The target was a heme-binding protein from Chloroflexota: MSITLSEAQRIMDAAIAKAENLNIKITVSVVDNGGRTIAVNRMDGAIWASTYGSLGKAVGASAFGRPSGVMQARANEPTPSGVAQASGGHMILGQGAVPIIRDGNIEGACGVGGGTSEQDEECATAGVATI

The starting antibody Fv (its residues marked HC or LC for heavy or light chain and numbered sequentially along each, the target's unmarked) was: VH: QVKLVQSGAEVKKPGASVKVSCKASGYTFLQYYMAWVRQAPGQGLEWIGEIYPLDGETNYAQKFQGRATMTADTSTSTVYMELSSLRSEDTAVYYCARAWSSSWRYDVWGQGTTVTVSS VL: DIQMTQSPSSLSASVGDRVTITCQASQDIDKRLNWYQQKPGKAPKLLIYYASKLQSGVPSRFSGSGSGTDYTFTISSLQPEDIATYYCQQSYSLPITFGGGTKVEIK

Predicted starting complex, target first:
Amino acid sequence: MSITLSEAQRIMDAAIAKAENLNIKITVSVVDNGGRTIAVNRMDGAIWASTYGSLGKAVGASAFGRPSGVMQARANEPTPSGVAQASGGHMILGQGAVPIIRDGNIEGACGVGGGTSEQDEECATAGVATI
Amino acid sequence: QVKLVQSGAEVKKPGASVKVSCKASGYTFLQYYMAWVRQAPGQGLEWIGEIYPLDGETNYAQKFQGRATMTADTSTSTVYMELSSLRSEDTAVYYCARAWSSSWRYDVWGQGTTVTVSS
Amino acid sequence: DIQMTQSPSSLSASVGDRVTITCQASQDIDKRLNWYQQKPGKAPKLLIYYASKLQSGVPSRFSGSGSGTDYTFTISSLQPEDIATYYCQQSYSLPITFGGGTKVEIK
Repeated sequence: MSITLSEAQRIMDAAIAKAENLNIKITVSVVDNGGRTIAVNRMDGAIWASTYGSLGKAVGASAFGRPSGVMQARANEPTPSGVAQASGGHMILGQGAVPIIRDGNIEGACGVGGGTSEQDEECATAGVATI
Repeated sequence: QVKLVQSGAEVKKPGASVKVSCKASGYTFLQYYMAWVRQAPGQGLEWIGEIYPLDGETNYAQKFQGRATMTADTSTSTVYMELSSLRSEDTAVYYCARAWSSSWRYDVWGQGTTVTVSS
Repeated sequence: DIQMTQSPSSLSASVGDRVTITCQASQDIDKRLNWYQQKPGKAPKLLIYYASKLQSGVPSRFSGSGSGTDYTFTISSLQPEDIATYYCQQSYSLPITFGGGTKVEIK
């Protein structure tokens, strides 16, 4: 099963609300359980590189079923590194995304770019907490 | 809100095993690592290891490798830590703690479970 | 494994005093360092993360600083409720390790 567009909008609204509270400008991306894009919202003033960063990190979190920051710590291991390369540049093993897990299933992921790595993850976490 | 509730105190003899539980509520159990940390009387904090409940991945400190076993029951949102071949120096308070996302900061702790190992 | 050397092991101070506790890592941990407060009979409580960031709900008299291998925790004006043992913890790599603790008492 995978999250719906309506659920993705709730996640993104809450992530952006958190970004506003932190006084930062972000891009937030939500992907389905296969790492395919559901939605991408970039705040006015967020650097456009954060579009790619948020999406790639969301793909990573969806693929590994854990926060992308955990994968960053293991980026030099053969399997995580090889999977990221095999994705053809679609996966970023960096902090800022969290998976969406419901009823024991990976239903997608939320990724954020534009803040510090810690802030990005805080925003993604705030978003996912709404569903 | 977010809570971790641990099982009650245990008294064991040397050579036995103990299994401590930690029931989580108020958050997405499968999305966060859970660590176990112990504290012997009058001593500091000692990390035992961690588990990722979604897939059961575990990491143990070398000192506990082969003696500690962590498991998760996703249907009850409960993590277990079993310590085997108990010795008197295993007498301690055992805490479970949730790692906030991926940063290994422990923002929520269980109340602790006292394990006493004596003859 | 990363060794965390915390000092002093204990201290006594008066209400209102500035209290400083230090923590030294055996290698550069890039500000991946947390501070905890533990009162007798209670679980530890997170106060500071990422060397200097204040956990939600923690009074502003608590602060942290540092980089590389050397980190400092400060209570700007000690209060009676701050009697506790304080621990640093590196969050850089597994296995997670803690400092030996600093017991803070009121004179």

All structures and binding outcomes described here were computed, and none was measured.

The first variant carried HC Gln31→Phe, replacing a CDR-H1 residue that hydrogen-bonded to the backbone of target Pro99 and lay against Ile101. Computed binding went down, and the starting design remained the parent. No reliable pose emerged; the phenyl ring may have been too bulky for a site suited to a flexible amide.

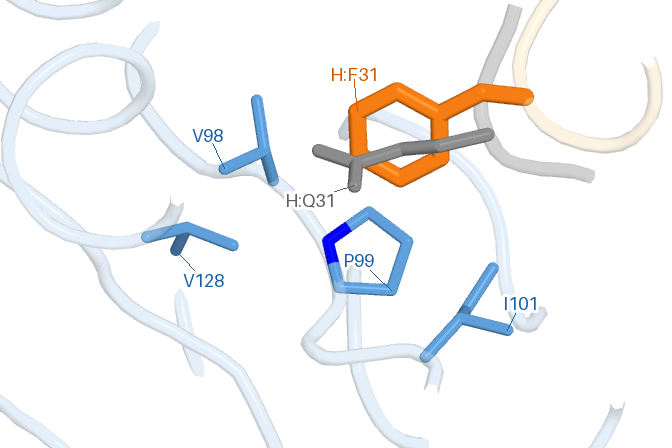
HC Gln31→Phe near target Val98, Pro99, Ile101 and Val128, with the old side chain gray, the new one orange and target residues blue. In every panel, a dashed line is a polar contact in that particular model; the text goes by what most predictions agree on, which may be fewer bonds.

HC Tyr52→Pro was combined with HC Ser103→Gly. The CDR-H2 tyrosine hydrogen-bonded to the Gly65 backbone and covered the target's Gly65–Arg66–Pro67 loop, whereas the CDR-H3 serine only grazed Glu118. The pair produced a large predicted loss. The model could not place this Fv with confidence, and either lost loop contacts or altered backbone flexibility could have been responsible.

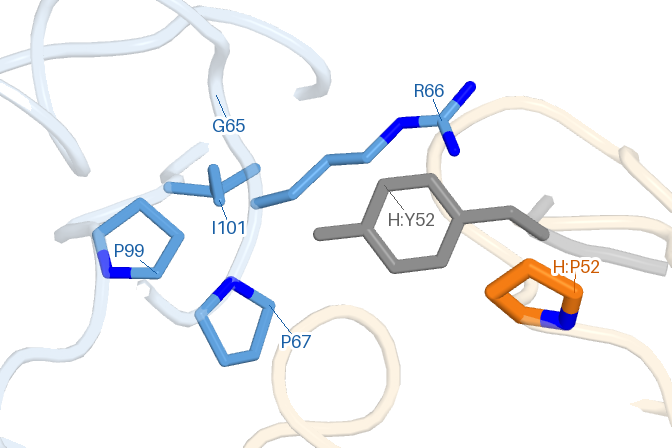
HC Tyr52→Pro beside target Gly65, Arg66 and Pro67.

The next variant joined HC Tyr33→Ser with LC Tyr49→Arg. HC Tyr33 hydrogen-bonded to Arg66 and Arg74 and touched Val70, while the framework residue LC Tyr49 hydrogen-bonded to Glu122. Together the edits were predicted to destabilize the complex severely. The pose was uncertain, and although serine was probably too short to reach the arginines, neither edit's effect was isolated.

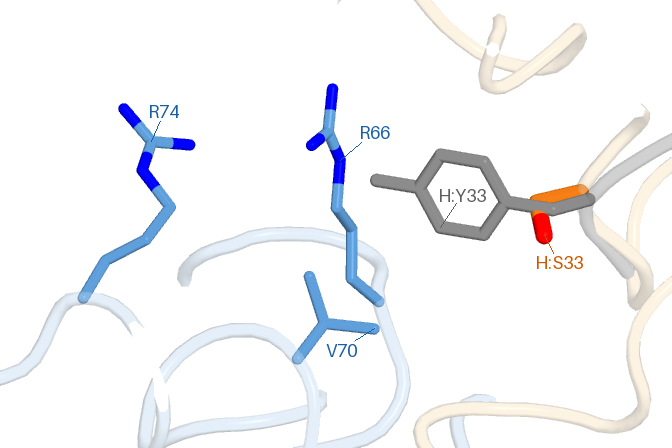
HC Tyr33→Ser with target Arg66, Val70 and Arg74.

HC Tyr52→Ile changed only the tyrosine lying on the Gly65–Pro67 loop. This variant was far less likely to bind, by the model. It had no dependable pose, suggesting that a branched hydrophobic group could not replace the flat ring and its hydrogen-bonding hydroxyl.

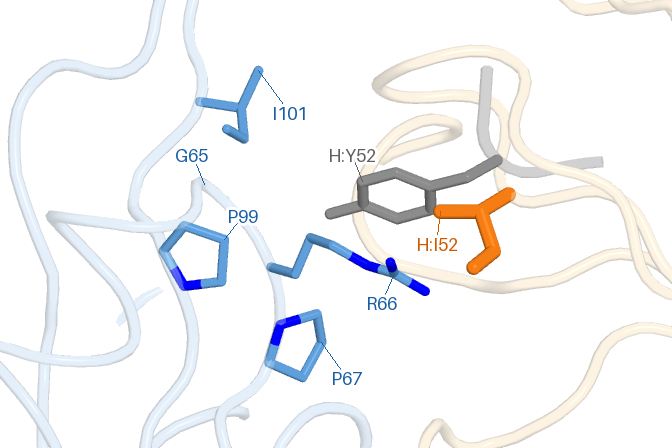
HC Tyr52→Ile at the target's Gly65–Pro67 loop.

HC Leu30→Ala and HC Ser102→Tyr replaced a CDR-H1 leucine resting on Ile101 and Gly104 and a CDR-H3 serine hydrogen-bonded to Glu121. The variant outperformed the parent in silico, and both edits were carried forward. HC Ala30 still touched Ile101, while HC Tyr102 exchanged the Glu121 bond for packing against Gly69, Gln72, Ala73 and Gln95. HC Arg105 gained a salt bridge to Glu118 and LC Arg32 a hydrogen bond to the Ala73 backbone, although HC Gln31 lost its Pro99 bond. Broader coverage of the helix bearing Ala73 plausibly helped, but the alanine may also have contributed.

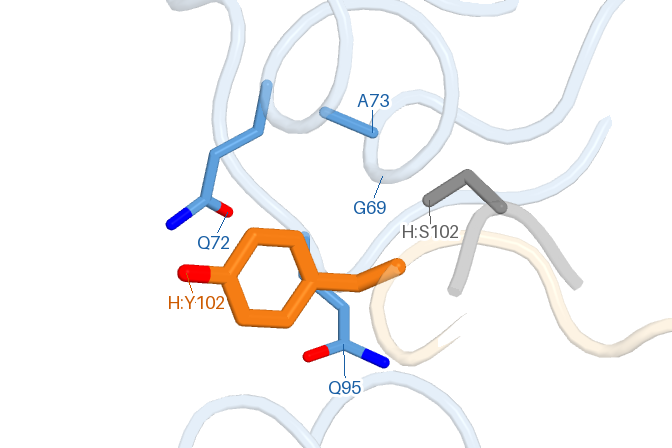
HC Ser102→Tyr among target Gly69, Gln72, Ala73 and Gln95, with the old binder laid onto the new pose.

On this parent, HC Tyr52→Phe removed the hydroxyl bonded to Gly65, and HC Ser103→Asn enlarged the residue skimming Glu118. Computed binding fell sharply. With no trustworthy pose, the cause could have been the missing hydrogen bond, a poorly accommodated asparagine, or both.

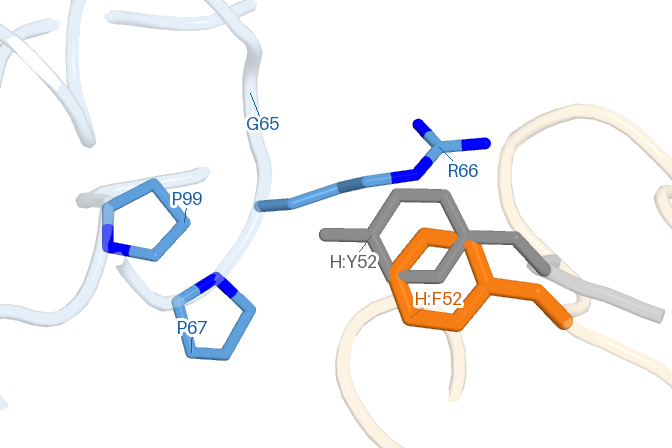
HC Tyr52→Phe near target Gly65, Arg66, Pro67 and Pro99.

HC Tyr102→Gln replaced the ring lying across Gly69, Gln72, Ala73 and Gln95. The result was a predicted loss. Glutamine hydrogen-bonded to Gln95 and kept the packing except at Ala73, while HC Gln31 regained its Pro99 bond and HC Trp100 reached Thr125. However, contacts from HC Ala30 to Ile101, HC Trp104 to Val70 and LC Arg32 to Ala73 disappeared. A broad ring apparently suited this patch better than added hydrogen bonding.

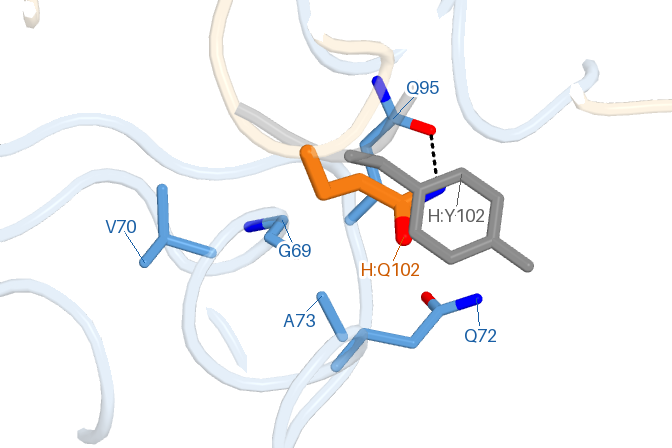
HC Tyr102→Gln with target Gly69, Gln72, Ala73 and Gln95.

HC Trp100→Phe shrank a CDR-H3 aromatic residue that leaned on Glu121. It was predicted to destabilize the complex strongly. No convincing arrangement was found, perhaps because the larger indole was needed to fill the space against the target helix or to support the CDR.

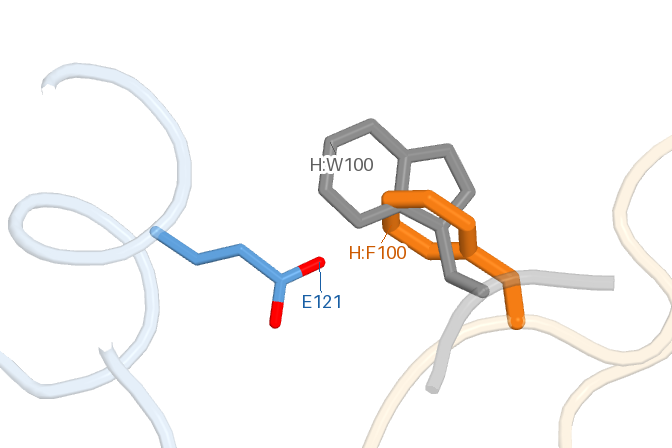
HC Trp100→Phe beside target Glu121.

HC Tyr33→Leu altered the CDR-H1 residue that bonded to Arg66 and Arg74 and contacted Val70. The variant underperformed the parent in silico by a wide margin. Its placement was unresolved; leucine, like serine, probably lacked the reach to present a polar group to the arginines while covering the valine.

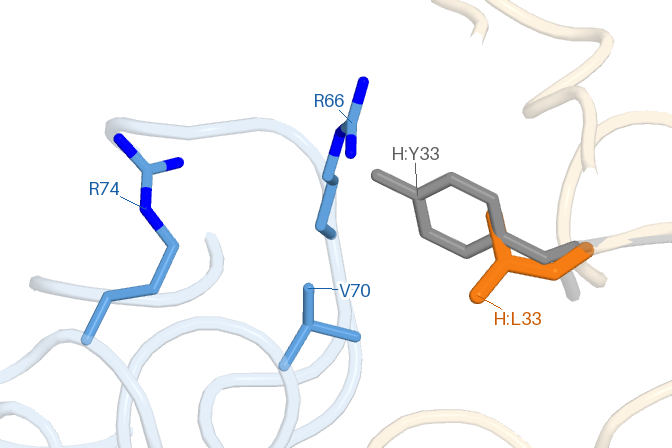
HC Tyr33→Leu near target Arg66, Val70 and Arg74.

HC Ala30→Met lengthened the residue touching Ile101, and HC Asp55→Asn neutralized a CDR-H2 salt-bridge partner of Arg66. Computed binding declined. Methionine found no stable contact, and asparagine merely brushed Gly65. HC Tyr33 lost its Arg66 bond and HC Tyr52 its hold on Gly65, although hydrogen bonds formed from HC Gln31 to Pro99 and from LC Tyr92 to Asn76. Removing the charge may have loosened the network around Arg66, but the methionine's share was unknown.

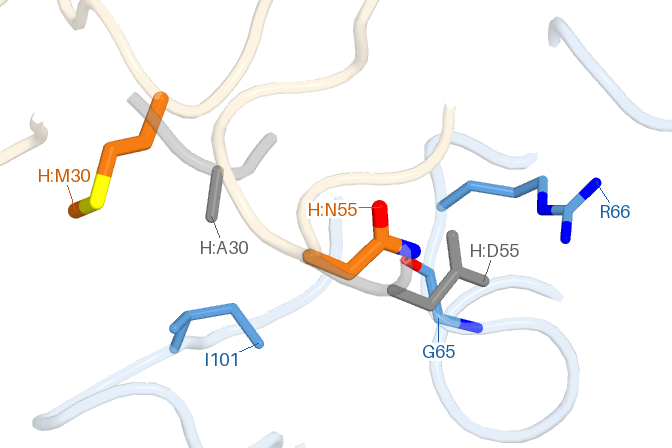
HC Asp55→Asn and HC Ala30→Met with target Gly65, Arg66 and Ile101.

HC Ser103→Thr added a methyl group to a residue in marginal contact with Glu118. It gave a predicted gain and joined the parent. Threonine still only grazed Glu118, but neighboring HC Tyr102 formed a backbone-to-backbone hydrogen bond with Gly69. The β-branched side chain may therefore have acted indirectly, by favoring a suitable CDR-H3 conformation.

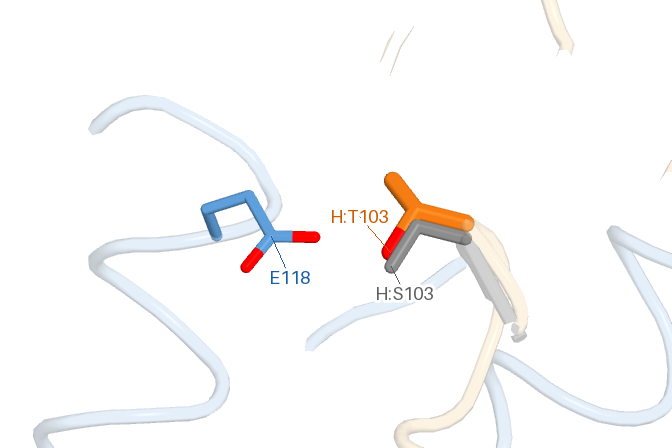
HC Ser103→Thr beside target Glu118.

HC Leu54→Thr was paired with HC Tyr102→Gly. The CDR-H2 leucine sat against Ile101, Gly104 and Ile106, and the tyrosine spanned Gly69, Gln72, Ala73 and Gln95. A large predicted loss followed. Both new residues made only glancing contacts, HC Glu50 lost a salt bridge to Arg74, and HC Ser101 lost its packing on Gly69 and Val70. Reduced nonpolar coverage at either site could have accounted for the result.

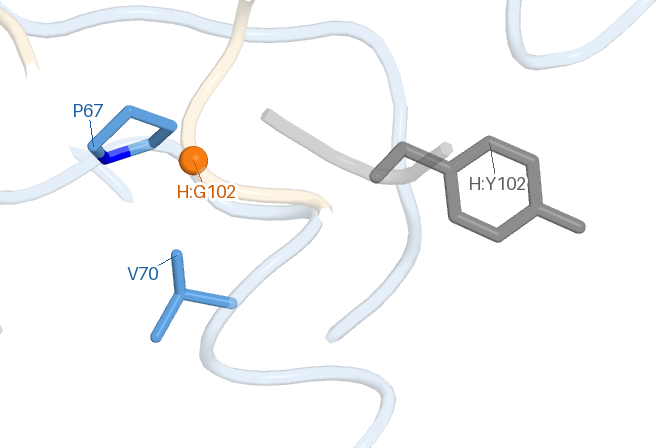
HC Tyr102→Gly near target Pro67 and Val70, with the old binder laid onto the new pose.

HC Tyr52→Glu and HC Tyr102→Arg put charges in place of the rings on the Gly65–Pro67 loop and the adjoining helix. By the model, this variant was much less likely to bind. It yielded no credible pose, possibly because flexible, charged side chains reproduced the flat packing surfaces poorly.

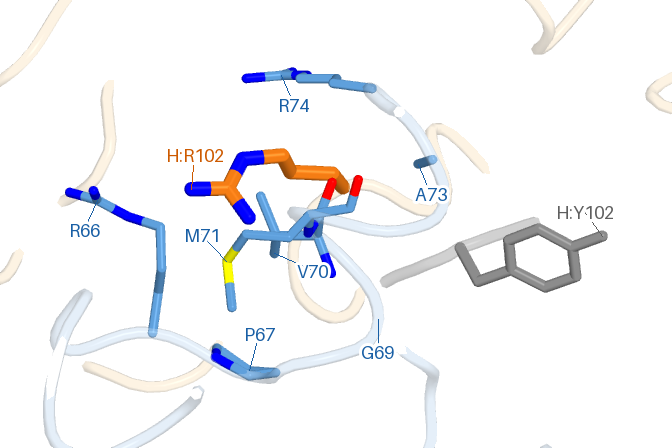
HC Tyr102→Arg near target Gly69, Val70, Ala73 and Arg74, with the variant laid onto the parent's pose.

HC Arg105→Gly removed the CDR-H3 side chain that formed a salt bridge with Glu118. Computed binding dropped steeply. The model settled on no clear complex. Losing a positive charge opposite the acidic Glu118–Glu122 stretch was a likely cause, as was a more flexible loop.

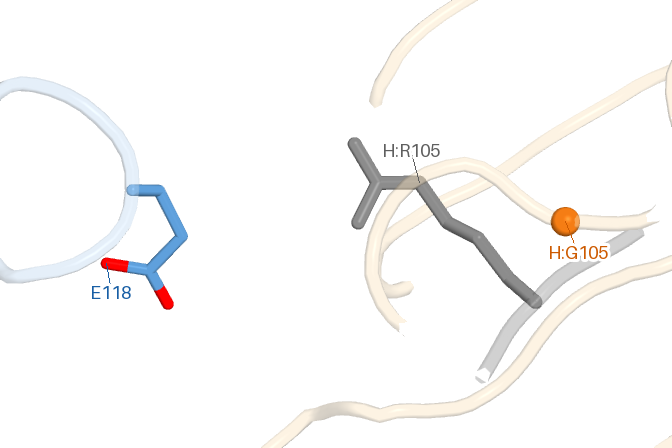
HC Arg105→Gly with target Glu118.

HC Tyr32→Phe deleted the hydroxyl from a CDR-H1 ring that scarcely reached Thr125. The edit was predicted to stabilize the complex greatly and was carried forward. HC Phe32 now packed against Thr125, HC Trp100 extended onto Glu122 and Thr125, and HC Thr103 settled against Glu118, although HC Arg105 lost its salt bridge to that glutamate. Without a hydroxyl to accommodate, both CDRs could probably sit closer to this helix.

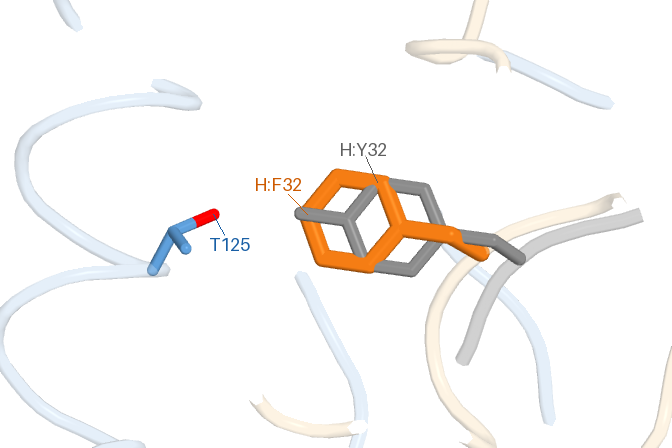
HC Tyr32→Phe beside target Thr125.

HC Thr28→Ile made a CDR-H1 residue that lightly touched Ala129 larger and nonpolar. The variant markedly underperformed the parent in silico. Isoleucine packed against Val128 and Ala129, but salt bridges from HC Arg105 to Glu122 and from LC Lys53 to Glu118 were lost. New packing at one end of the helix may have shifted the Fv away from charge pairs at the other.

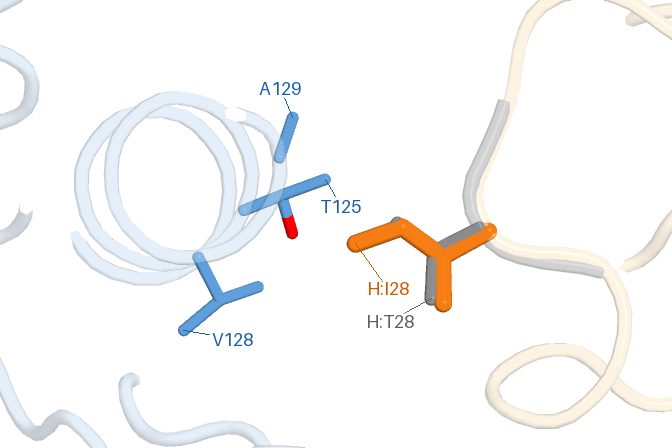
HC Thr28→Ile near target Thr125, Val128 and Ala129.

HC Tyr52→Arg replaced the ring that bonded to Gly65 and lay over Arg66 and Pro67. The predicted loss was large. No pose could be assigned reliably; like the other replacements here, arginine lacked the phenolic group, and it may also have repelled Arg66.

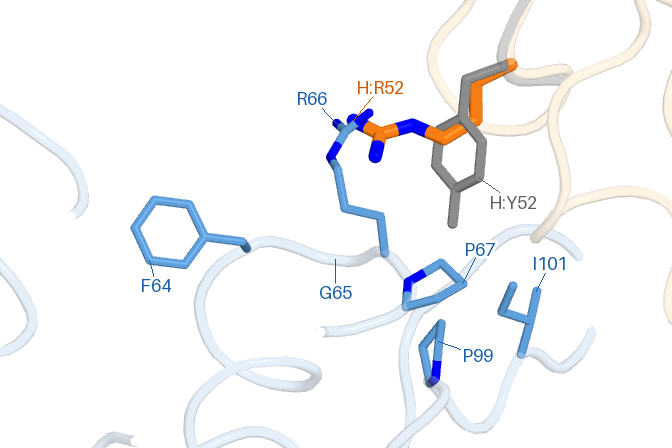
HC Tyr52→Arg near target Phe64, Gly65, Arg66 and Pro67, with the variant laid onto the parent's pose.

The best design carried HC Leu30→Ala, HC Tyr32→Phe, HC Ser102→Tyr and HC Ser103→Thr. It far outperformed the starting Fv in silico, and its interface was modelled with confidence.

Its sequence was: VH: QVKLVQSGAEVKKPGASVKVSCKASGYTFAQFYMAWVRQAPGQGLEWIGEIYPLDGETNYAQKFQGRATMTADTSTSTVYMELSSLRSEDTAVYYCARAWSYTWRYDVWGQGTTVTVSS VL: DIQMTQSPSSLSASVGDRVTITCQASQDIDKRLNWYQQKPGKAPKLLIYYASKLQSGVPSRFSGSGSGTDYTFTISSLQPEDIATYYCQQSYSLPITFGGGTKVEIK

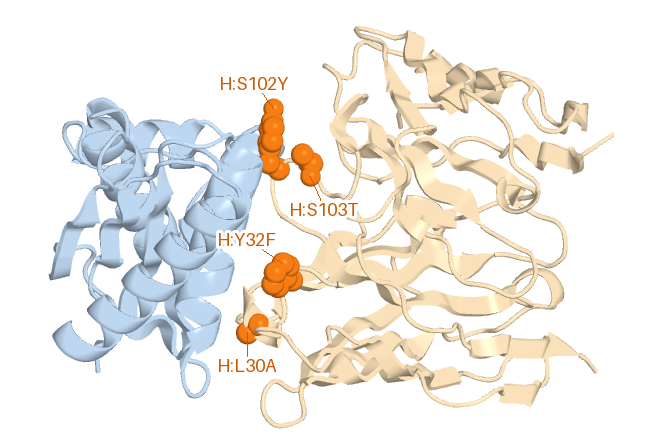
The final complex, with the target pale blue, the binder pale orange and side chains that differ from the start as orange spheres.

Overall, the predictions favored aromatic packing flanked by complementary charges. The target's basic region was best met by HC Tyr52 on the Gly65–Pro67 loop and HC Tyr33 at Arg66 and Val70, with HC Asp55 and HC Glu57 pairing with Arg66, and HC Glu50 with Arg74. HC Tyr102 and HC Trp104 covered the helix around Ala73, and HC Leu54 and HC Ala30 met the nonpolar patch at Ile101. Along the acidic helix, the model preferred a large indole at HC position 100, a ring without a hydroxyl at HC position 32 and threonine at HC position 103, with HC Arg105 and LC Lys53 supplying positive charge. It disfavored replacing HC Tyr33, HC Tyr52, HC Trp100, HC Tyr102 or HC Arg105, and adding hydrophobic bulk at HC positions 28 or 31.